The starting design is a 65-residue minibinder that rests its first and third helices against a PIN domain-containing protein from Sulfuracidifex. All structures and binding outcomes here come from prediction, not measurement.

Target sequence: MIIVVAPSAYSLLPELAEIQKKENVVFYLTTMGISFALKHKIDVDSFLDVGFKVRAFSHKPPKVPGIEDYELEAALVAKELDGFLLTTDEKVKQRAEELGVKIIDLESLSRSS

Starting binder: QESRGRKLLESVLKPAREPGPEDRKEVFEQMLETVKEEAKEVEDNEEELKLLRIAERILESILEQ

Structure prediction before any mutation:
């Protein structure tokens, strides 16, 4: 199962690393997400060390009102990989669903373990 | 101004977000070699090593695609 972590969900990365040990999932971060994390002093280095992957959207993302470009990138990468988007932001979730992106919640990941 | 590690990381992040010419793989391979060499030269600087390690992981992920 492929899961792209939206920057809005980066606070959950420690929990996702624990889930990765128990579940057959591949977590992706995005290049704009890493730029966001560096700007805001969010640790991503530890999670790259434990096997989180990095992907960029293969095209220039369109502008979509109501969603930050780094959140939109994560949604588009999730769609491109035929995977799920993990976000804690309801506005991001709504926009991603409008784009046809599959959404997964942390609660759903925890129940399957 | 900006540290060497930050400049290298930004150089990796920008091209990874855009479509490029057919030989981008060779460019990314050369960037990976450069990042690895720089990491050897700054091994006593933890902040620089962190930035270079992030760049390395990004390049490795790109090259696996």
């Amino acid at each position: 199962m492929i899961i792209v972590v939206a920057p809005s969900a980066y606070s959950l990365l420690p929990e996702l690393a624990e889930i990765q040990k128990k579940e057959n999932v591949v977590f992706y971060l995005t290049t704009m997400g890493i730029s966001f994390a560096l700007k805001h002093k969010i640790d991503v280095d530890s999670f790259l060390d434990v096997g989180f992957k990095v992907r960029a959207f293969s095209h220039k993302p369109p502008k979509v009102p109501g969603i930050e470009d780094y959140e939109l990138e994560a949604a588009l990468v999730a769609k491109e990989l035929d995977g799920f988007l993990l976000t804690t932001d309801e506005k991001v979730k709504q926009r991603a669903e409008e784009l046809g992106v599959k959404i997964i919640d942390l609660e759903s990941l925890s129940r399957s373990s | 101004q900006e540290s060497r590690g930050r400049k290298l990381l930004e150089s990796v992040l920008k091209p990874a977000r855009e479509p490029g010419p057919e030989d981008r793989k060779e460019v990314f391979e050369q960037m990976l070699e450069t990042v690895k060499e720089e990491a050897k030269e700054v091994e006593d600087n933890e902040e620089e090593l962190k930035l270079l390690r992030i760049a390395e992981r990004i390049l490795e992920s790109i090259l696996e695609q």

On binder helix 1, Leu9, Leu13 and Arg17 lie along the target helix bearing Thr31, Met32, Ile34, Ser35 and Leu38. Binder helix 3 runs from the target's Asp45, Leu48 and Asp49 to the strand around its Val54. The residues swapped are always the binder's.

## Trial 1

In Ala16Tyr + Arg57Gly, the alanine grazes target Thr31 and Ala56, while the arginine packs against target Leu48 and salt-bridges to Asp49. Predicted binding weakens relative to the starting design. No reliable pose emerges; tyrosine may crowd its site, or glycine may cost packing and helix stability.

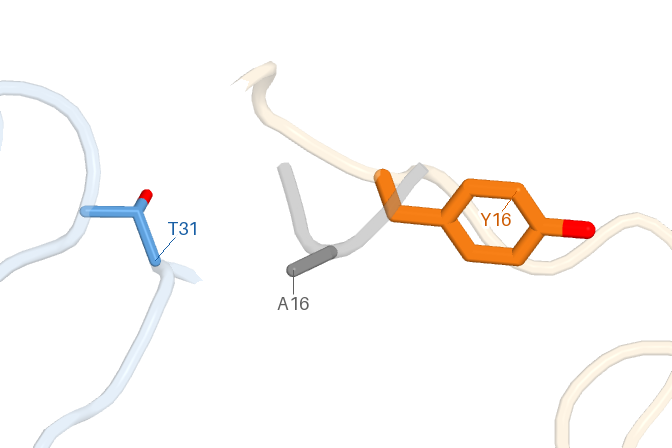
Ala16Tyr beside target Thr31, with the old side chain gray, the new orange and the target blue. The close-ups each come from a single predicted structure, whose polar contacts are dashed; the text follows the consensus of the predictions, so the two can differ.

## Trial 2

Leu13Gln + Arg53Thr replaces a leucine resting on target Thr31 and Ile34 and an arginine brushing target Asp45 and Asp49. The computed verdict is destabilizing for binding. The binder's placement becomes uncertain, perhaps because a polar amide suits a greasy patch poorly.

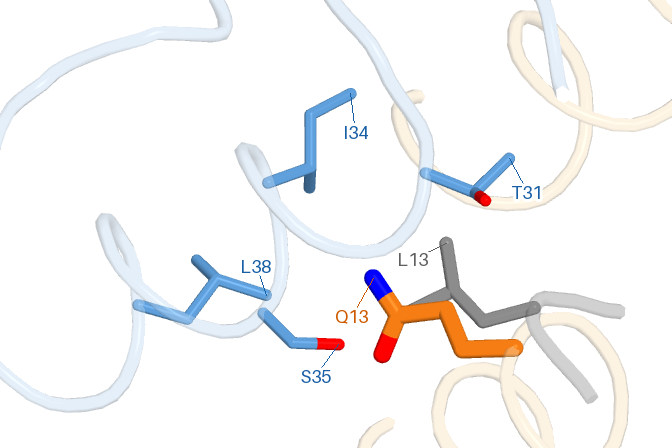
Leu13Gln with target Thr31, Ile34, Ser35 and Leu38.

## Trial 3

Next comes Leu9Ile + Ala16Lys + Lys50Tyr + Glu64Tyr. Leu9 sits on target Leu38, Ala16 skims target Thr31 and Ala56, Lys50 skims target Asp45, and Glu64 pairs with target Lys53. With these swaps, the complex is expected to be less stable. There is no dependable structure, and no one swap can be blamed.

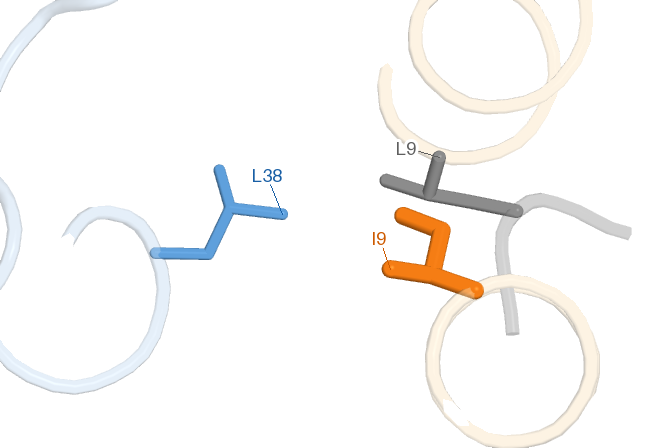
Leu9Ile beside target Leu38.

## Trial 4

Leu13Ile + Arg57Tyr + Ser61Gln + Glu64Asp alters the residues meeting target Thr31 and Ile34, Leu48 and Asp49, Val54, and Lys53, respectively. The modelled outcome is a loss of engagement. Docking is unresolved. Tyrosine cannot keep the salt bridge, and isoleucine branches closer to the backbone than leucine; either might matter.

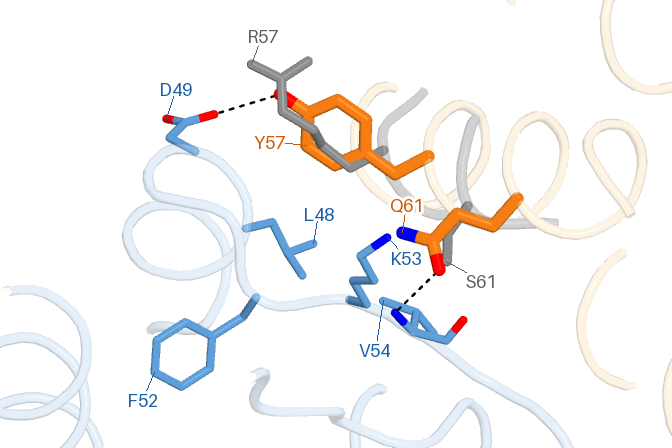
Arg57Tyr and Ser61Gln near target Leu48, Asp49, Lys53 and Val54.

## Trial 5

In Leu13Val + Arg53Lys + Arg57Ile + Ser61Trp, Leu13 covers target Thr31 and Ile34, the arginines face target Asp45, Leu48 and Asp49, and Ser61 hydrogen-bonds to the backbone of target Val54. Predicted binding is weaker than for the running best. No pose is convincing; tryptophan's bulk against the strand is one possible cause.

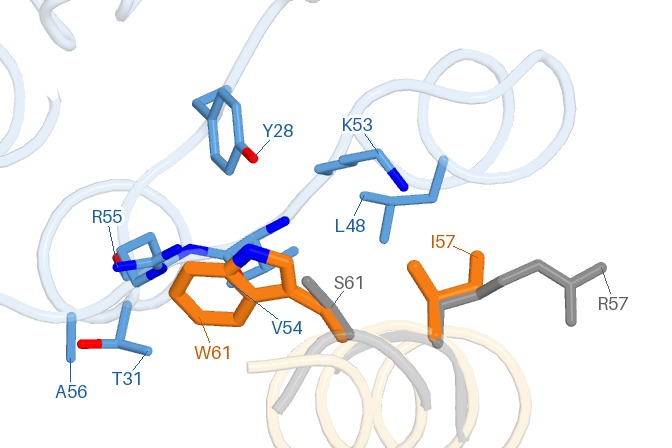
Ser61Trp and Arg57Ile, overlaid on the earlier pose, near target Leu48, Lys53 and Val54.

## Trial 6

Leu13Val + Leu51Gly changes the leucine on target Thr31 and Ile34 and another with no steady partner. The prediction rates the pair destabilizing for binding. The complex is poorly defined: valine may fall short of the target, or glycine may loosen helix 3.

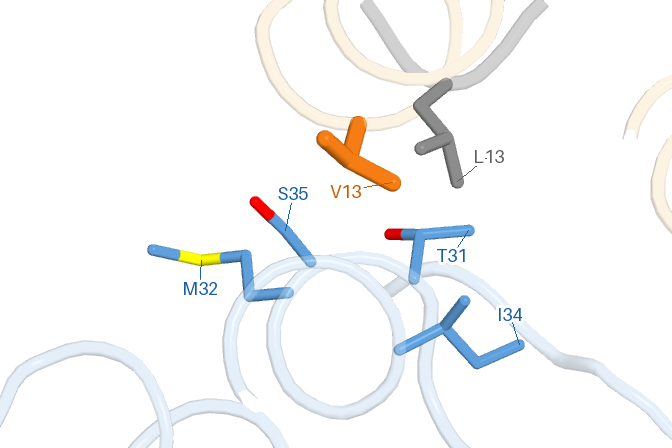
Leu13Val with target Thr31, Met32, Ile34 and Ser35.

## Trial 7

Arg17Gln replaces an arginine that packs on target Thr31 and Met32 and hydrogen-bonds to Ser35. The complex is expected to be about as stable as before, and the running best stands. Glutamine keeps only the Met32 contact, suggesting that arginine's charge and other contacts add little overall.

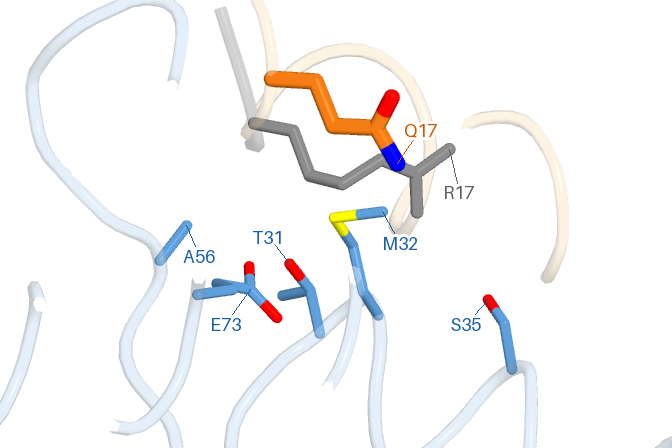
Arg17Gln near target Thr31, Met32 and Ser35.

## Trial 8

Arg17Glu + Arg53Asn + Ile54Glu + Ile58Phe changes residues touching target Thr31, Met32 and Ser35 (Arg17), Asp45 and Asp49 (Arg53, lightly), Asp45 (Ile54), and Ile34 and Val54 (Ile58). Computed engagement suffers a loss. The binder finds no clear seat. Glu54 could repel target Asp45, and phenylalanine could overfill its space.

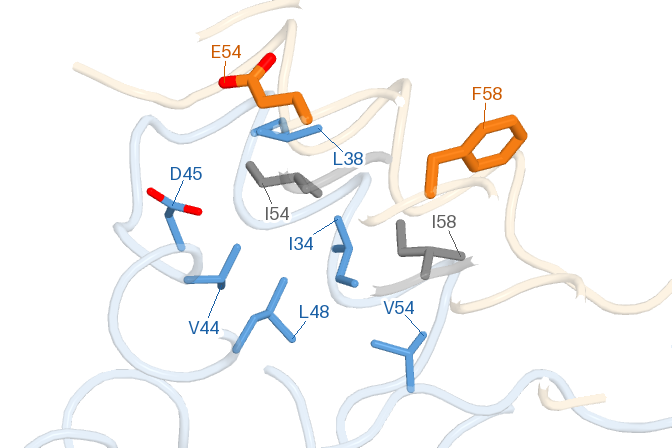
Ile58Phe and Ile54Glu, overlaid on the earlier pose, near target Ile34, Asp45 and Val54.

## Trial 9

Leu13Ala trims the side chain lying on target Thr31 and Ile34. Predicted binding weakens relative to the running best. This swap alone leaves the pose uncertain, so leucine's hydrophobic bulk probably anchors helix 1.

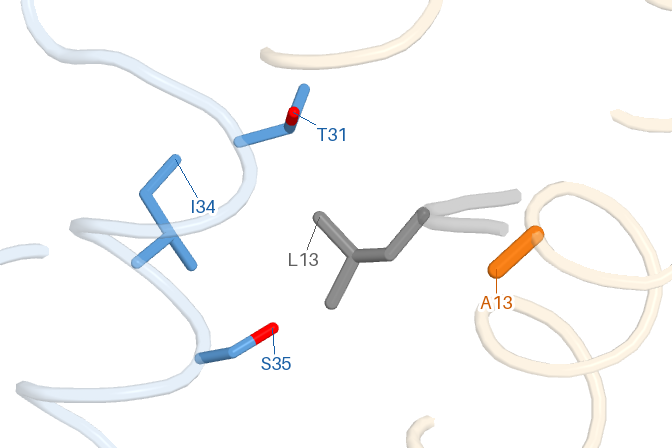
Leu13Ala, overlaid on the earlier pose, with target Thr31, Ile34 and Ser35.

## Trial 10

Leu13Thr + Pro19Met changes that same leucine and a loop proline grazing target Ser58. The modelled effect on binding is destabilizing. No trustworthy pose results. Short, polar threonine plausibly covers target Ile34 poorly, though the loop swap may contribute.

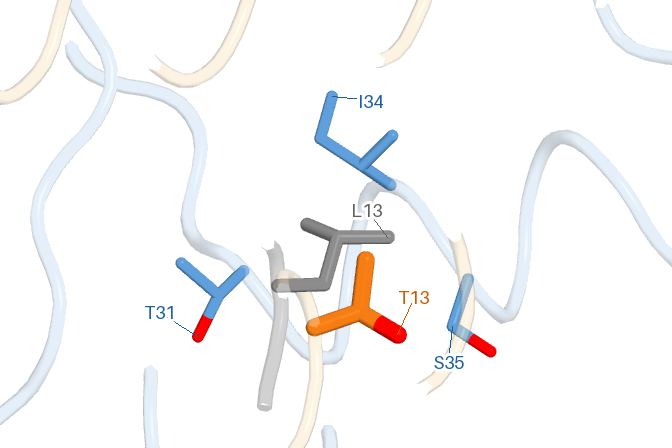
Leu13Thr with target Thr31, Ile34 and Ser35.

## Trial 11

Ile58Val removes one carbon from a side chain touching target Ile34 and Val54. The complex is predicted to be more stable, and this becomes the running best. Valine retains only the Val54 contact. A smaller hydrophobic residue may let the helix settle more comfortably, though the contacts do not explain the gain.

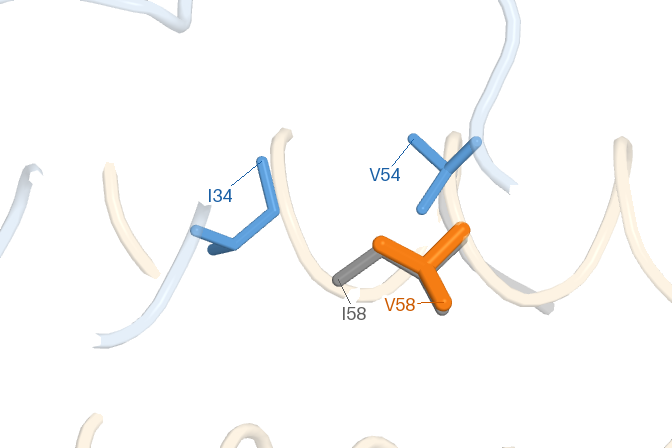
Ile58Val with target Ile34 and Val54.

## Trial 12

Leu13His + Arg17His + Arg57Leu + Ser61Gly replaces the helix 1 residues covering target Thr31, Met32 and Ile34, and the helix 3 partners of target Leu48, Asp49 and Val54. The computed outcome is a large loss of engagement. Placement is unreliable; a polar ring at position 13 is one suspect among several.

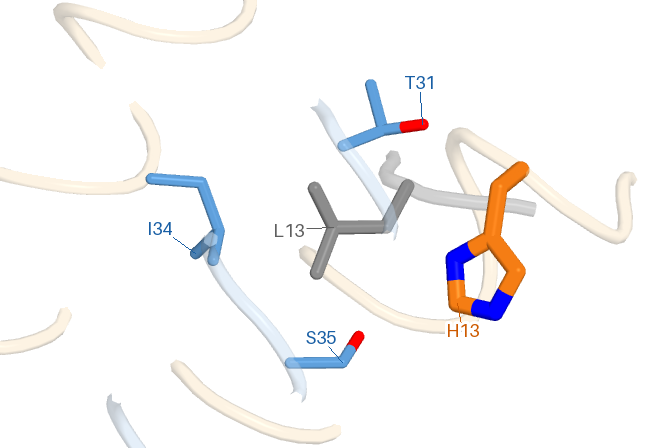
Leu13His, overlaid on the earlier pose, with target Thr31, Ile34 and Ser35.

## Trial 13

In Gly20Ser + Ser61Gly, the glycine has no regular partner, and the serine packs on target Val54 and bonds to its backbone. Predicted binding is essentially unchanged, so the running best stays. Ser20 remains uninvolved and Gly61 only grazes target Val54. Binder Gln65 gains packing and a backbone hydrogen bond at target Ala56, perhaps offsetting that loss and contacts shed by binder Arg17 and Pro19.

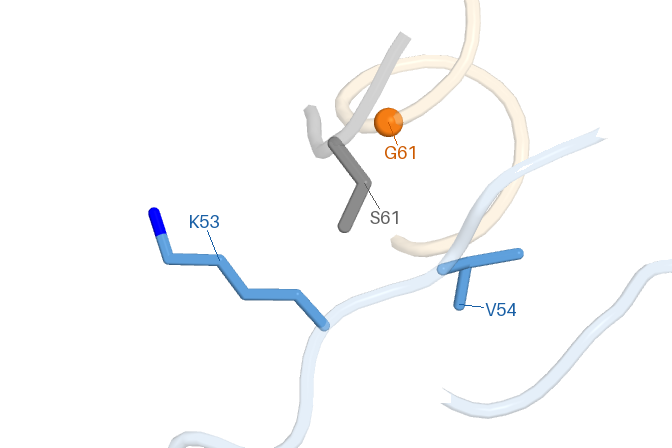
Ser61Gly beside target Lys53 and Val54.

## Trial 14

Arg6His + Arg53Ala + Ile54Val + Gln65Ala changes, in order, packing on target Leu38, a salt bridge to target Asp49, packing on target Asp45, and packing and a hydrogen bond at target Arg55. The computed verdict is roughly neutral, and nothing is carried forward. The new valine meets target Val44, Asp45 and Leu48, while the other three barely reach the target, and binder Lys50 loses a salt bridge to target Asp43. Broader packing may compensate, or those polar links may matter little.

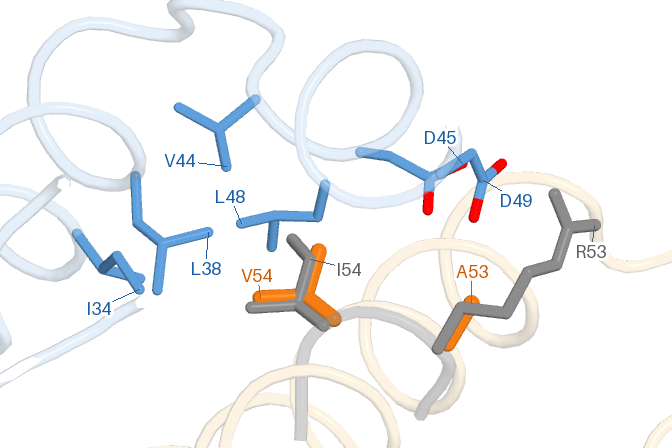
Ile54Val and Arg53Ala near target Val44, Asp45, Leu48 and Asp49.

## Trial 15

Arg17Asn + Ser61Gly replaces the arginine lying on target Thr31 and Met32 and the serine bonded to target Val54. The complex is expected to be far more stable, making this the running best.

Asn17 keeps the packing and hydrogen-bonds to target Thr31, Ser35 and the Met32 backbone, while Gly61 just brushes target Val54. Binder Ala16 now packs on target Thr31. Binder Gln65 trades its hydrogen bond to target Arg55 for one to the Ala56 backbone, and binder Glu64 loses its salt bridge. Asparagine's short amide seems well matched to the nearby hydroxyls, but it is never tried alone, so the credit belongs to the pair.

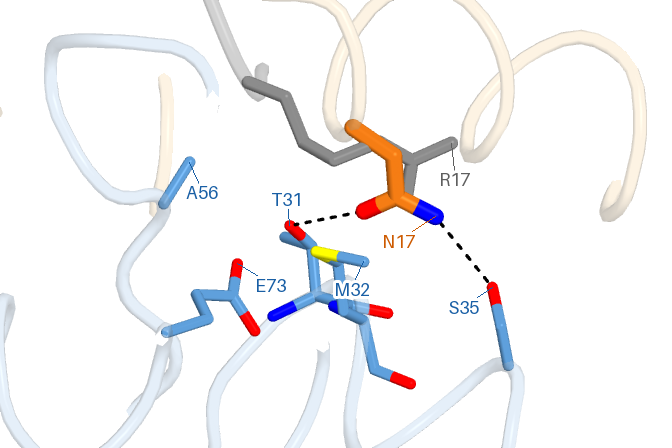
Arg17Asn near target Thr31, Met32 and Ser35.

## Trial 16

In Glu10Arg + Leu13Phe + Lys50Tyr + Arg57Lys, the old residues respectively graze target Leu38, cover target Thr31 and Ile34, lean on target Asp45, and engage target Leu48 and Asp49. Modelled engagement falls sharply. No firm pose remains. Phenylalanine is hydrophobic but may be the wrong shape, although the other swaps cloud that reading.

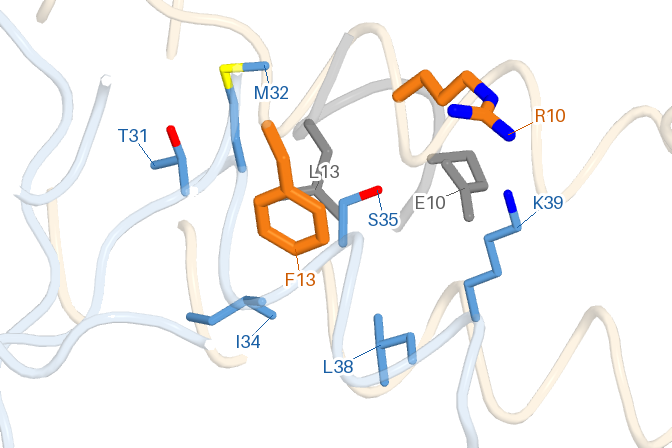
Leu13Phe and Glu10Arg near target Thr31, Ile34, Leu38 and Lys39.

## Trial 17

Arg6Trp + Leu51Ile changes two residues that lightly touch target Leu38, with the arginine also brushing Lys39. Predicted binding is much weaker than for the running best. Trp6 packs on target Leu38, Ile51 has no steady contact, and binder Pro19 loses its packing on target Ser58 and His59. The binder may have shifted, but these changes hardly explain so large a drop.

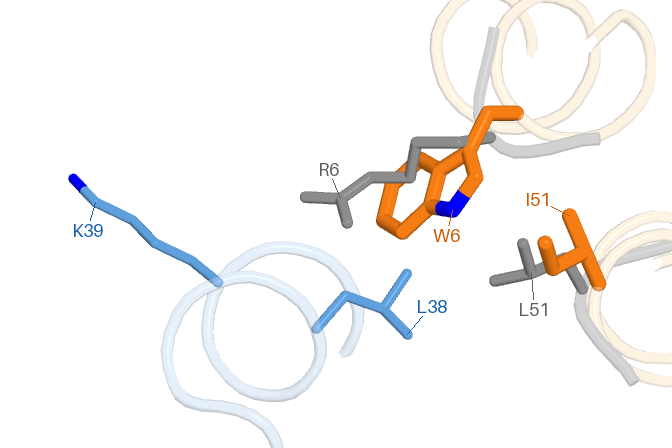
Arg6Trp and Leu51Ile with target Leu38 and Lys39.

## Trial 18

Leu13Gln + Pro19Asp replaces the leucine on target Thr31 and Ile34 and a proline now resting on target Ser58, His59 and Lys60. The prediction is strongly destabilizing for binding. The pose is again doubtful, plausibly because both swaps exchange nonpolar packing surfaces for polar groups.

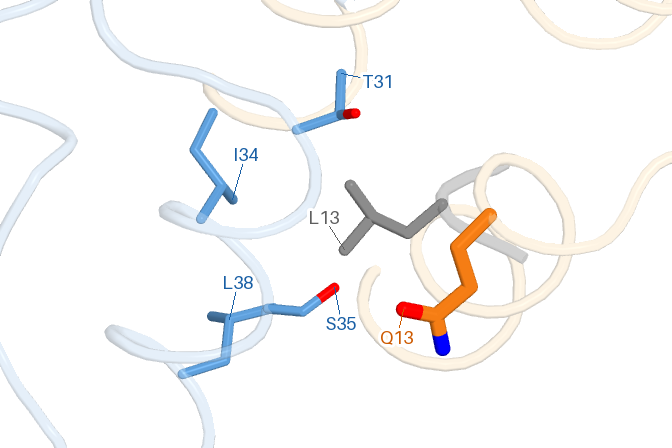
Leu13Gln, overlaid on the earlier pose, with target Thr31, Ile34, Ser35 and Leu38.

## Trial 19

In Arg6Glu + Pro15Val + Gly20Ser + Arg57Lys, Arg6 skims target Leu38 and Lys39, Pro15 and Gly20 lack steady partners, and Arg57 packs on target Leu48 and pairs with Asp49. The complex is expected to be more stable, and this becomes the running best.

Lys57 keeps the packing without the salt bridge, and the other new residues make no lasting target contact. Binder Arg53 also lets go of target Asp49, and binder Pro19 of target Ser58. Removing a proline might steady helix 1, but the contacts do not account for the gain.

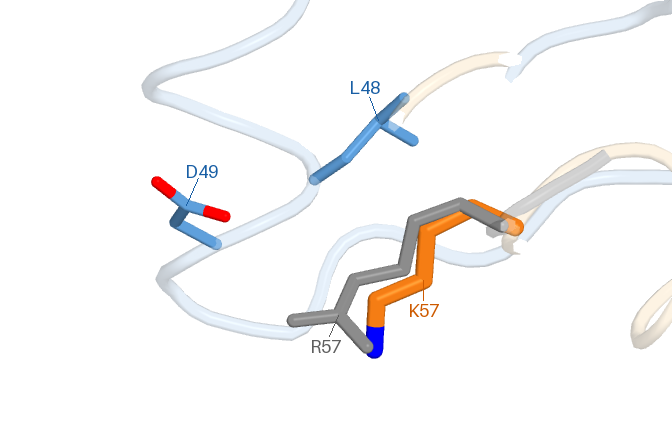
Arg57Lys with target Leu48 and Asp49.

## What the target wants

The best design overall carries Arg6Glu + Pro15Val + Arg17Asn + Gly20Ser + Arg57Lys + Ile58Val + Ser61Gly. It has a confidently modelled interface and is predicted to bind far better than the start.

Final binder: QESRGEKLLESVLKVANEPSPEDRKEVFEQMLETVKEEAKEVEDNEEELKLLRIAEKVLEGILEQ

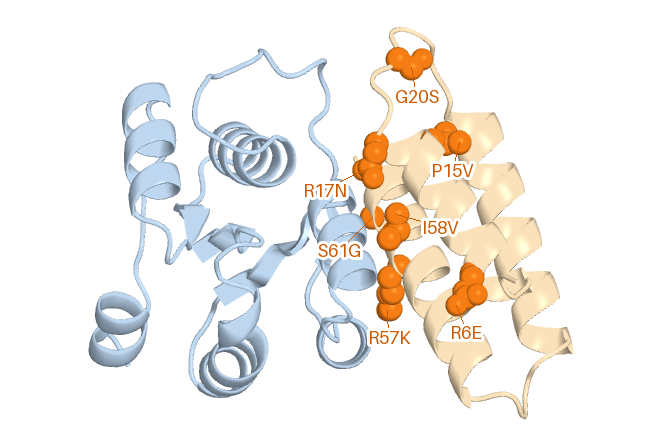
The final complex, target pale blue and binder pale orange, with side chains that differ from the start as orange spheres.

On binder helix 1, the predictions favor leucine at position 13 over target Thr31 and Ile34, and asparagine at 17 bonding around target Thr31, Met32 and Ser35, in company with glycine at 61. Binder Leu9 and Ala16 add nonpolar packing on target Leu38 and Thr31.

On helix 3, they favor compact hydrophobic residues: valine at 58 against target Val54, and isoleucine or perhaps valine at 54 against target Val44, Asp45 and Leu48. Lysine or arginine at 57 lays a long side chain on target Leu48, and binder Gln65 bonds to the backbone of target Ala56. Salt bridges to target Asp49 and Lys53 appear dispensable.

Above all, the predictions argue against replacing binder Leu13: every variant that does so fares worse, though only alanine is tried alone. More tentatively, since these swaps come in groups, they disfavor aromatic residues at binder positions 6, 16, 50, 57, 58 and 61, and an acidic residue facing target Asp45.